A tyrosine on a loop of subtilisin BPN', a protein from the Bacillus subtilis group, is the landmark of this site, with several binder side chains gathered around it. Beside it lie strands that offer both nonpolar and charged side chains. The binder is a 69-residue minibinder that meets this surface mainly with its second and third helices.

Target sequence: MGGKSNGEKKYIVGFKQGFKSCAKKEDVISEKGGKLQKCFKYVDAASATLNEKAVEELKKDPSVAYVEEDKLYRALSATS

Starting binder: SALMFMYRQLIRLLRFIIKIAPSDPDMVEEASALLSILERKAKEGGSEKEYRKYRRQVSRLYRKAILGQ

This is the structural model for those sequences.
Amino acid sequence: MGGKSNGEKKYIVGFKQGFKSCAKKEDVISEKGGKLQKCFKYVDAASATLNEKAVEELKKDPSVAYVEEDKLYRALSATS
Amino acid sequence: SALMFMYRQLIRLLRFIIKIAPSDPDMVEEASALLSILERKAKEGGSEKEYRKYRRQVSRLYRKAILGQ
Repeated sequence: MGGKSNGEKKYIVGFKQGFKSCAKKEDVISEKGGKLQKCFKYVDAASATLNEKAVEELKKDPSVAYVEEDKLYRALSATS
Repeated sequence: SALMFMYRQLIRLLRFIIKIAPSDPDMVEEASALLSILERKAKEGGSEKEYRKYRRQVSRLYRKAILGQ
């Protein structure tokens, strides 16, 4: 099986203004082959697991403002 | 440069939001995610077009955290 499973990373997918539905965000991400992890509560964005192909496809989608790798580090992940 | 100064101002704002909103884990999580992105962009030399996208989203967090909106 020639899958590229180790090419998946965590990303933040930022959406354009007015794109508020979590279900619609999930549809966009899933359609491009990504996996939604969580919709943000305050910002029009979502956390997702994406491979490189999904990143490129999402960057082309008109509803998506940005796709950036989530390299969240240190004390913030350790705090409650 | 002026652009890098503007990126750093967004970073300072996000750090402030995290400092004052420890009882709101969603706010902290969202501010922390944007902070991680912006710190990388400031180091790598982000563009003005990208800055405007991030500013819009940081402004949304600021309204919620600081202005109670």

All structures here are computed, and whether a swap raises or lowers binding is likewise a prediction that no measurement has checked. Each variant is made from the incumbent, the best design so far, and its swaps are carried forward only if it ranks higher. Swaps are always in the binder.

What happens when Ile37, in the second helix, is changed to Tyr?

Computed binding goes down sharply. Isoleucine rests against the target's Ile12 and Glu68, whereas tyrosine leaves Ile12 for the target's Tyr66. Nearby, binder Arg40 loses its hydrogen bond to the backbone of target Glu69, and binder Lys41 its salt bridge to target Glu68. The ring may be too bulky for this spot.

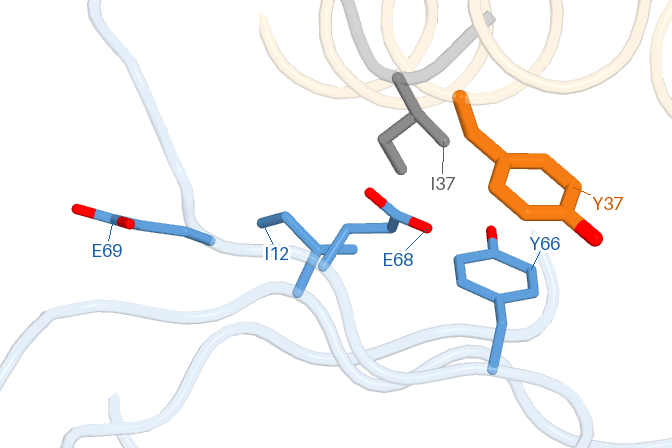
Ile37 to Tyr beside target Ile12, Tyr66, Glu68 and Glu69, with the old side chain gray, the new one orange and the target's residues blue. These views use one predicted model apiece and draw its polar contacts as dashes; only those that persist from model to model count as bonds in the text.

How does Met27 to Ile, near the start of that helix, fare?

The variant ranks about level with the incumbent. Both side chains lie against the landmark tyrosine, target Tyr42, which seems to accept either nonpolar shape.

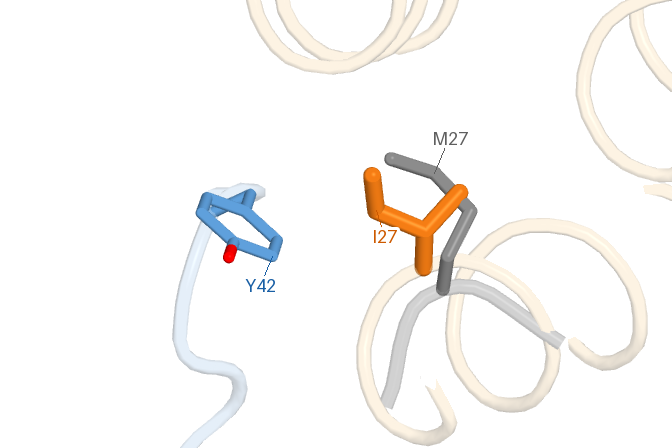
Met27 to Ile beside target Tyr42.

What comes of combining Glu29 to Asp, Ala33 to Trp, Ile37 to Arg and Gln57 to Ile?

Predicted affinity is far lower, and the binder shifts on the target. Asp29 keeps the salt bridge to target Lys38, and Arg37 forms one with target Glu68. Alanine sits against the target's Ile12 and Phe40, but Trp33 leaves Phe40 and spreads to target Tyr66, Glu68 and Tyr73. Ile57 keeps none of glutamine's contacts. Crowding and lost hydrogen bonds are plausible causes, though no swap is isolated.

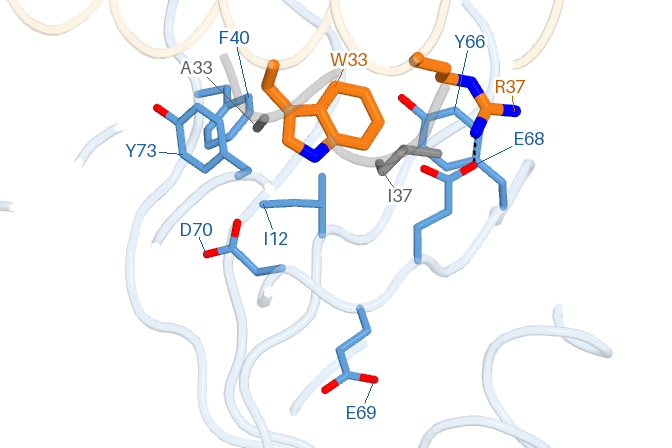
Ala33 to Trp and Ile37 to Arg among target Ile12, Phe40, Tyr66, Glu68 and Tyr73.

Where does a variant with Asp24 to Ser, Asp26 to Glu, Glu39 to Asp and Lys41 to Arg rank?

It ranks lower. Ser24, in a loop, still hydrogen-bonds to target Tyr42 but no longer lies against it. Glu26 reaches that tyrosine while giving up the salt bridge to target Lys38. Arg41 keeps the pairing with target Glu68, and position 39 has no lasting contact either way. The losses at 24 and 26 may explain the drop.

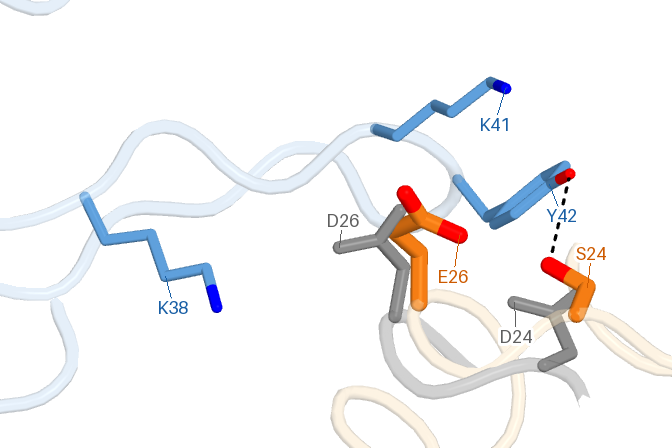
Asp26 to Glu and Asp24 to Ser near target Lys38, Lys41 and Tyr42.

What does Gln57 to His do in the third helix?

The modelled interaction gets stronger, and this variant becomes the incumbent. Glutamine touches target Val43 and Tyr66, hydrogen-bonding to Tyr66 and to the backbone of target Asp44. Histidine keeps the Val43 and Tyr66 contacts, moves the backbone bond to target Phe15, and also presses against target Gly14 and Asp44. Its compact ring probably fills the space better while still supplying polar atoms for hydrogen bonds.

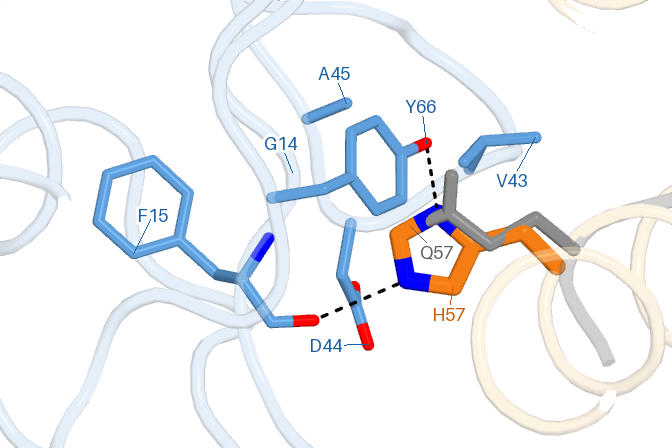
Gln57 to His among target Gly14, Phe15, Val43, Asp44 and Tyr66.

What follows from Glu29 to Lys, Glu30 to Arg, Ser36 to Ala and Arg56 to Asn?

This variant is expected to be a much weaker binder, and it cannot be placed reliably on the target. In the incumbent, Glu29 pairs with target Lys38, Glu30 bonds to the backbone around target Tyr42, Ser36 touches target Leu72, and Arg56 bonds to the backbone of target Phe15. Turning both acids positive near the target's Lys38 and Lys41 could cause repulsion, but the other swaps may contribute.

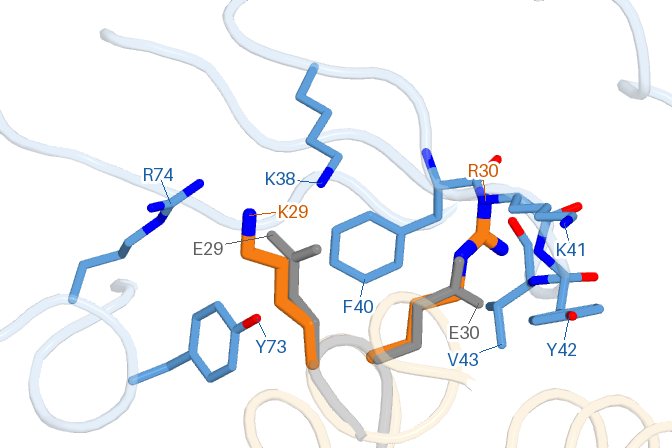
Glu30 to Arg and Glu29 to Lys, laid onto the earlier design's pose, near target Lys38, Phe40, Lys41, Tyr42 and Tyr73.

How do Leu34 to Tyr, Arg40 to Tyr, Tyr54 to Ile and Leu61 to Arg fare together?

They rank far lower, with no dependable model of the complex. In the incumbent, Leu61 covers target Tyr42 and Val43, and Leu34 just grazes target Val43 and Tyr66. Arg40 and Tyr54 hydrogen-bond to the target at Glu69 and Glu68, respectively. A charge at 61 or extra bulk at 34 could disturb the fit, but the cause stays open.

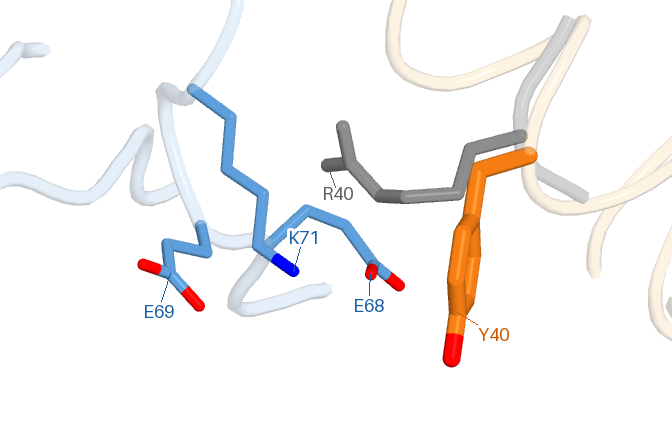
Arg40 to Tyr, laid onto the earlier design's pose, near target Glu68, Glu69 and Lys71.

What is the effect of Glu30 to Met alone?

Computed binding goes down steeply, leaving the binder's placement uncertain. Glutamate lies along target Phe40, Lys41 and Tyr42 and hydrogen-bonds to the backbone of target Lys41, Tyr42 and Val43. Methionine has similar reach but lacks the carboxylate that accepts such bonds from backbone amides. This suggests that Glu30 anchors the binder to the loop.

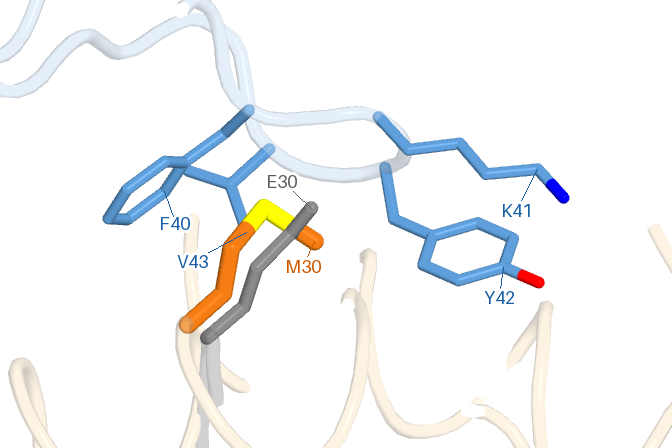
Glu30 to Met, laid onto the earlier design's pose, beside target Phe40, Lys41, Tyr42 and Val43.

What about Val28 to Leu, Glu29 to Gln, Lys53 to Gly and Lys64 to Phe?

Predicted affinity is about the same. Gln29 gives up the salt bridge to target Lys38 and a hydrogen bond to target Tyr73, and Gly53 loses the bond to the backbone of target Ala65. Phe64 meets target Tyr42 as lysine does, while position 28 stays off the interface. The lost bonds appear dispensable, unless gains within the group offset them.

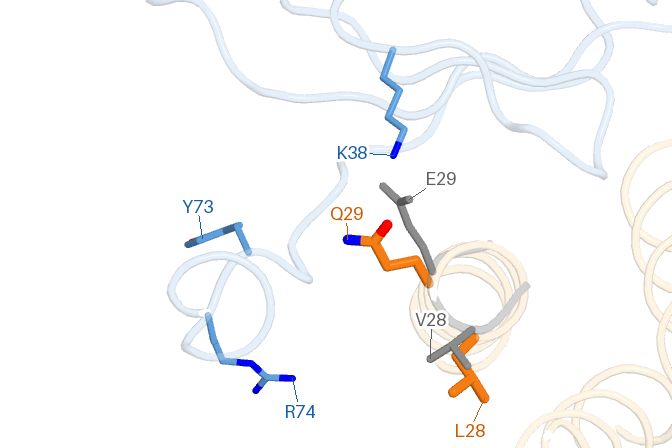
Glu29 to Gln and Val28 to Leu, with target Lys38, Tyr73 and Arg74.

How does the design respond to Glu44 to Asn, Tyr54 to Leu, Arg56 to Pro and Arg60 to Lys?

It ranks higher, and all four swaps join His57 in the incumbent. Arg60 sits near the like charge of target Lys20, whereas Lys60 forms a salt bridge with target Asp44. Leu54 stays on target Tyr66 but lets go of target Glu68. Pro56 keeps touching target Gln17 without the bond to the backbone of target Phe15, and position 44 remains out of contact. Trading repulsion for attraction at 60 is a plausible source of the gain, though it is never tested alone.

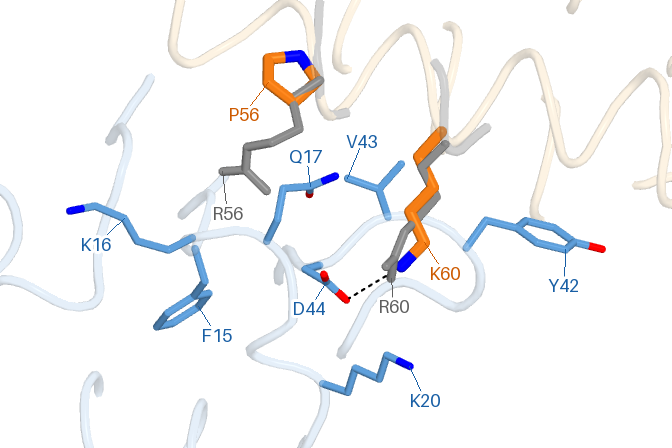
Arg60 to Lys and Arg56 to Pro near target Phe15, Gln17, Lys20 and Asp44.

What does Ser36 to Asn bring?

The modelled interaction is essentially unchanged. Serine rests on target Leu72, while asparagine only brushes target Lys71, Leu72 and Tyr73. Binder Glu39 and Lys43 pick up contact with that tyrosine, without a net benefit.

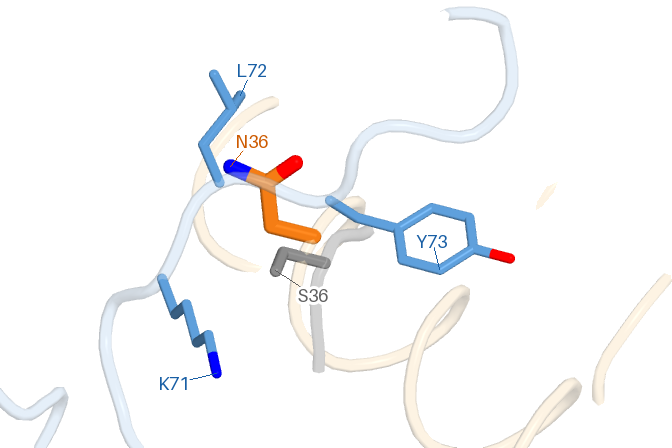
Ser36 to Asn beside target Lys71, Leu72 and Tyr73.

What happens with Phe5 to Ala in the first helix?

Computed binding holds about steady. Neither residue makes lasting contact with the target, which fits the result. Whether the smaller side chain affects the binder's own stability is a separate question.

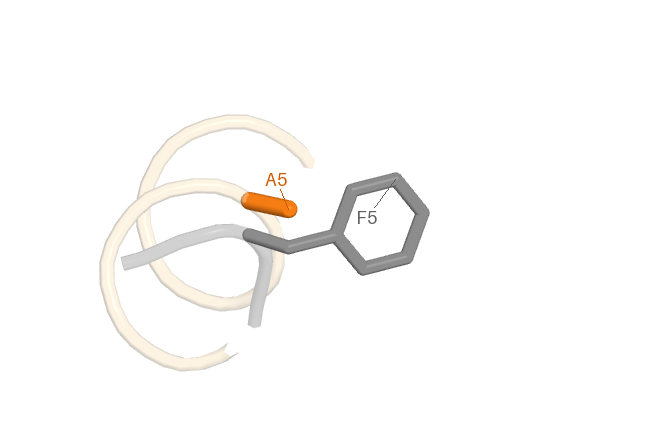
Phe5 to Ala, with no target residue close enough to be drawn.

Where do Ile37 to Val, Lys41 to Arg, Glu50 to Phe and Leu54 to His leave the design?

It is expected to be a weaker binder. Val37 still touches target Ile12 and Glu68, Arg41 keeps the salt bridge to Glu68 but stops lying against it, and His54 stays on target Tyr66. Phe50 even replaces a like-charge approach to target Glu68 with packing. Binder Arg40 exchanges its backbone bond to target Glu69 for a salt bridge. These contacts do not clearly explain the decline.

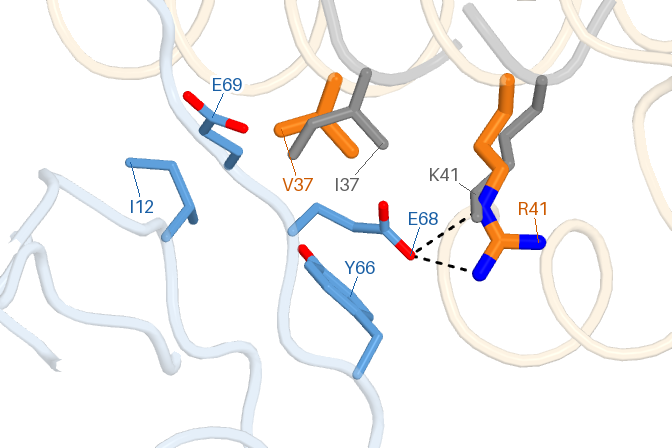
Ile37 to Val and Lys41 to Arg near target Ile12, Tyr66, Glu68 and Glu69.

How does Ala42 to Leu, in the second helix, compare?

The ranking hardly moves. Although this helix carries much of the interface, neither side chain at 42 engages the target, so the added nonpolar surface presumably has nothing there to cover.

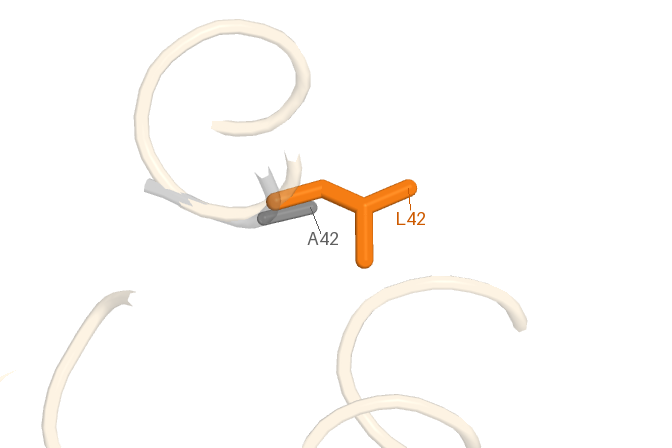
Ala42 to Leu, with no target residue near enough to appear.

What is the result of Arg40 to Gln?

Predicted affinity stays much as it is. Glutamine keeps the contact with target Lys71 but drops the hydrogen bond to the backbone of target Glu69. Neither that bond nor the positive charge seems essential.

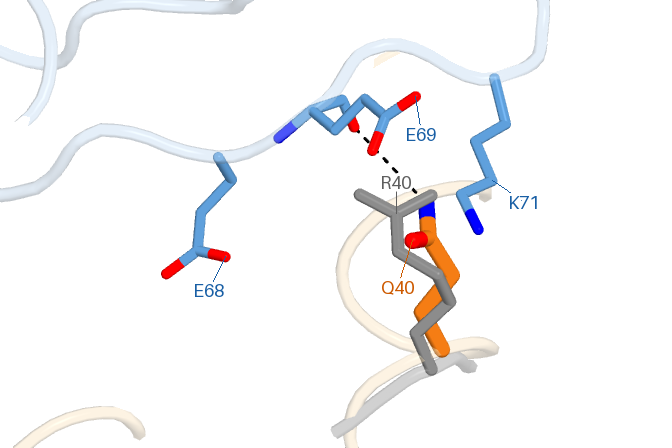
Arg40 to Gln beside target Glu68, Glu69 and Lys71.

What comes of Ala33 to Gln, Ser36 to Ala, His57 to Tyr and Leu61 to Ile?

The modelled interaction gets much weaker. Tyr57 keeps the bond to the backbone of target Phe15 but loses histidine's hydrogen bond to target Tyr66 and its contact with target Gly14. Gln33 and Ile61 retain their predecessors' partners, Ala36 only skims target Leu72, and binder Ile37 comes off target Ile12. Larger side chains at 33 and 57 may spoil the close fit, though the blame cannot be apportioned.

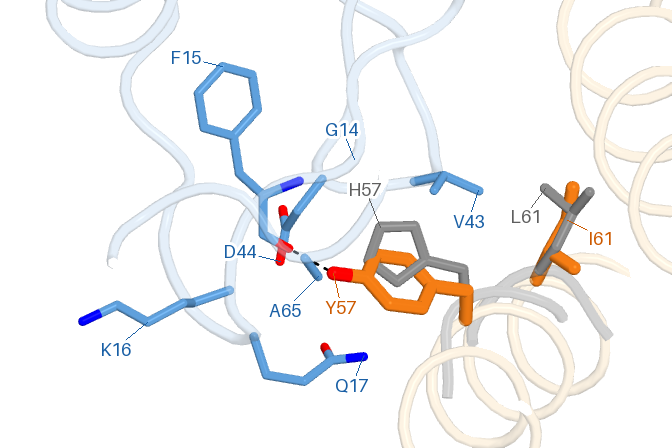
His57 to Tyr and Leu61 to Ile among target Gly14, Phe15, Val43 and Asp44.

How does Lys64 to Arg, late in the third helix, fare?

It ranks alongside the incumbent. Arginine leans on target Tyr42, as lysine and the earlier phenylalanine do, so this contact seems to tolerate various large side chains.

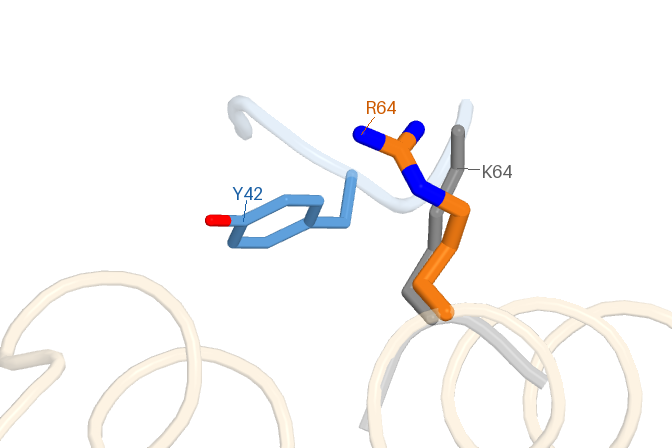
Lys64 to Arg beside target Tyr42.

What does Leu54 to Tyr, a return to the starting residue, do?

Computed binding is about the same, so leucine stays. Both residues touch target Tyr66, and tyrosine regains its packing and hydrogen bond with target Glu68. That bond may do little more than replace bonds to water. The tie also suggests that the earlier gain involving Leu54 comes from its companion swaps.

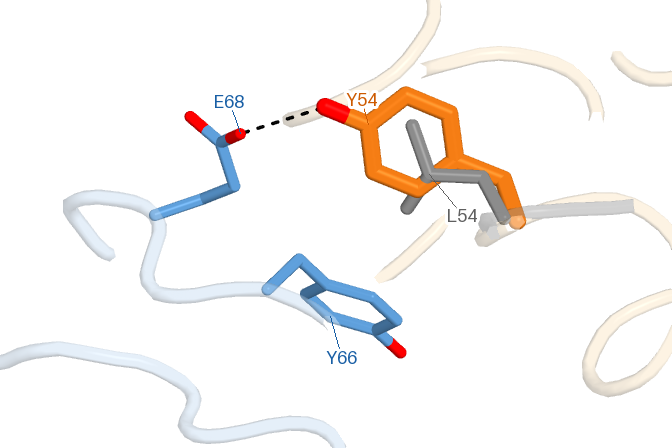
Leu54 to Tyr beside target Tyr66 and Glu68.

The best design overall carries Glu44 to Asn, Tyr54 to Leu, Arg56 to Pro, Gln57 to His and Arg60 to Lys. It ranks higher than the start, and its interface is predicted with confidence.

Final binder: SALMFMYRQLIRLLRFIIKIAPSDPDMVEEASALLSILERKAKNGGSEKEYRKLRPHVSKLYRKAILGQ

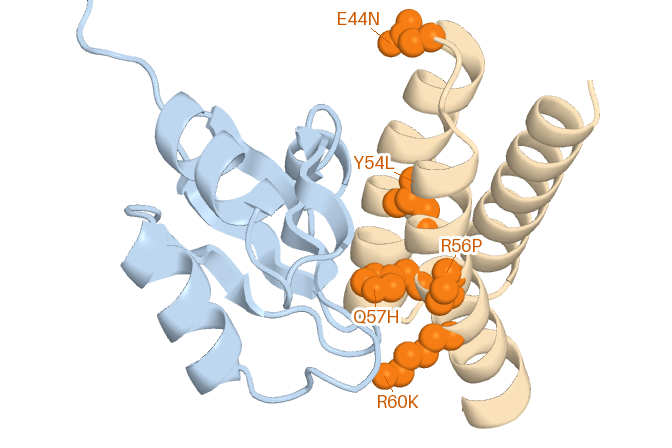
The whole final complex, with the target pale blue, the binder pale orange and the side chains that differ from the start as orange spheres.

Against this target, the predictions favor polar side chains that meet its backbone, flanked by closely fitting nonpolar ones. Single swaps give the clearest evidence: glutamate at binder position 30 to hold the loop around target Tyr42, histidine at 57 to link the backbone of target Phe15 with target Tyr66, and isoleucine over tyrosine at 37, against target Ile12. Grouped swaps more tentatively support lysine at 60 opposite target Asp44, a small alanine at 33, leucine at 61 on target Tyr42 and Val43, and aspartates at 24 and 26.

Binder positions 5, 27, 36, 40, 42, 54 and 64 tolerate the single swaps tried, without a predicted gain. The predictions argue against removing the carboxylate at 30 or putting a bulky ring at 37 and, less certainly, against enlarging 33, placing tyrosine or isoleucine at 57, or facing the target's Lys38 and Lys41 with positive charges.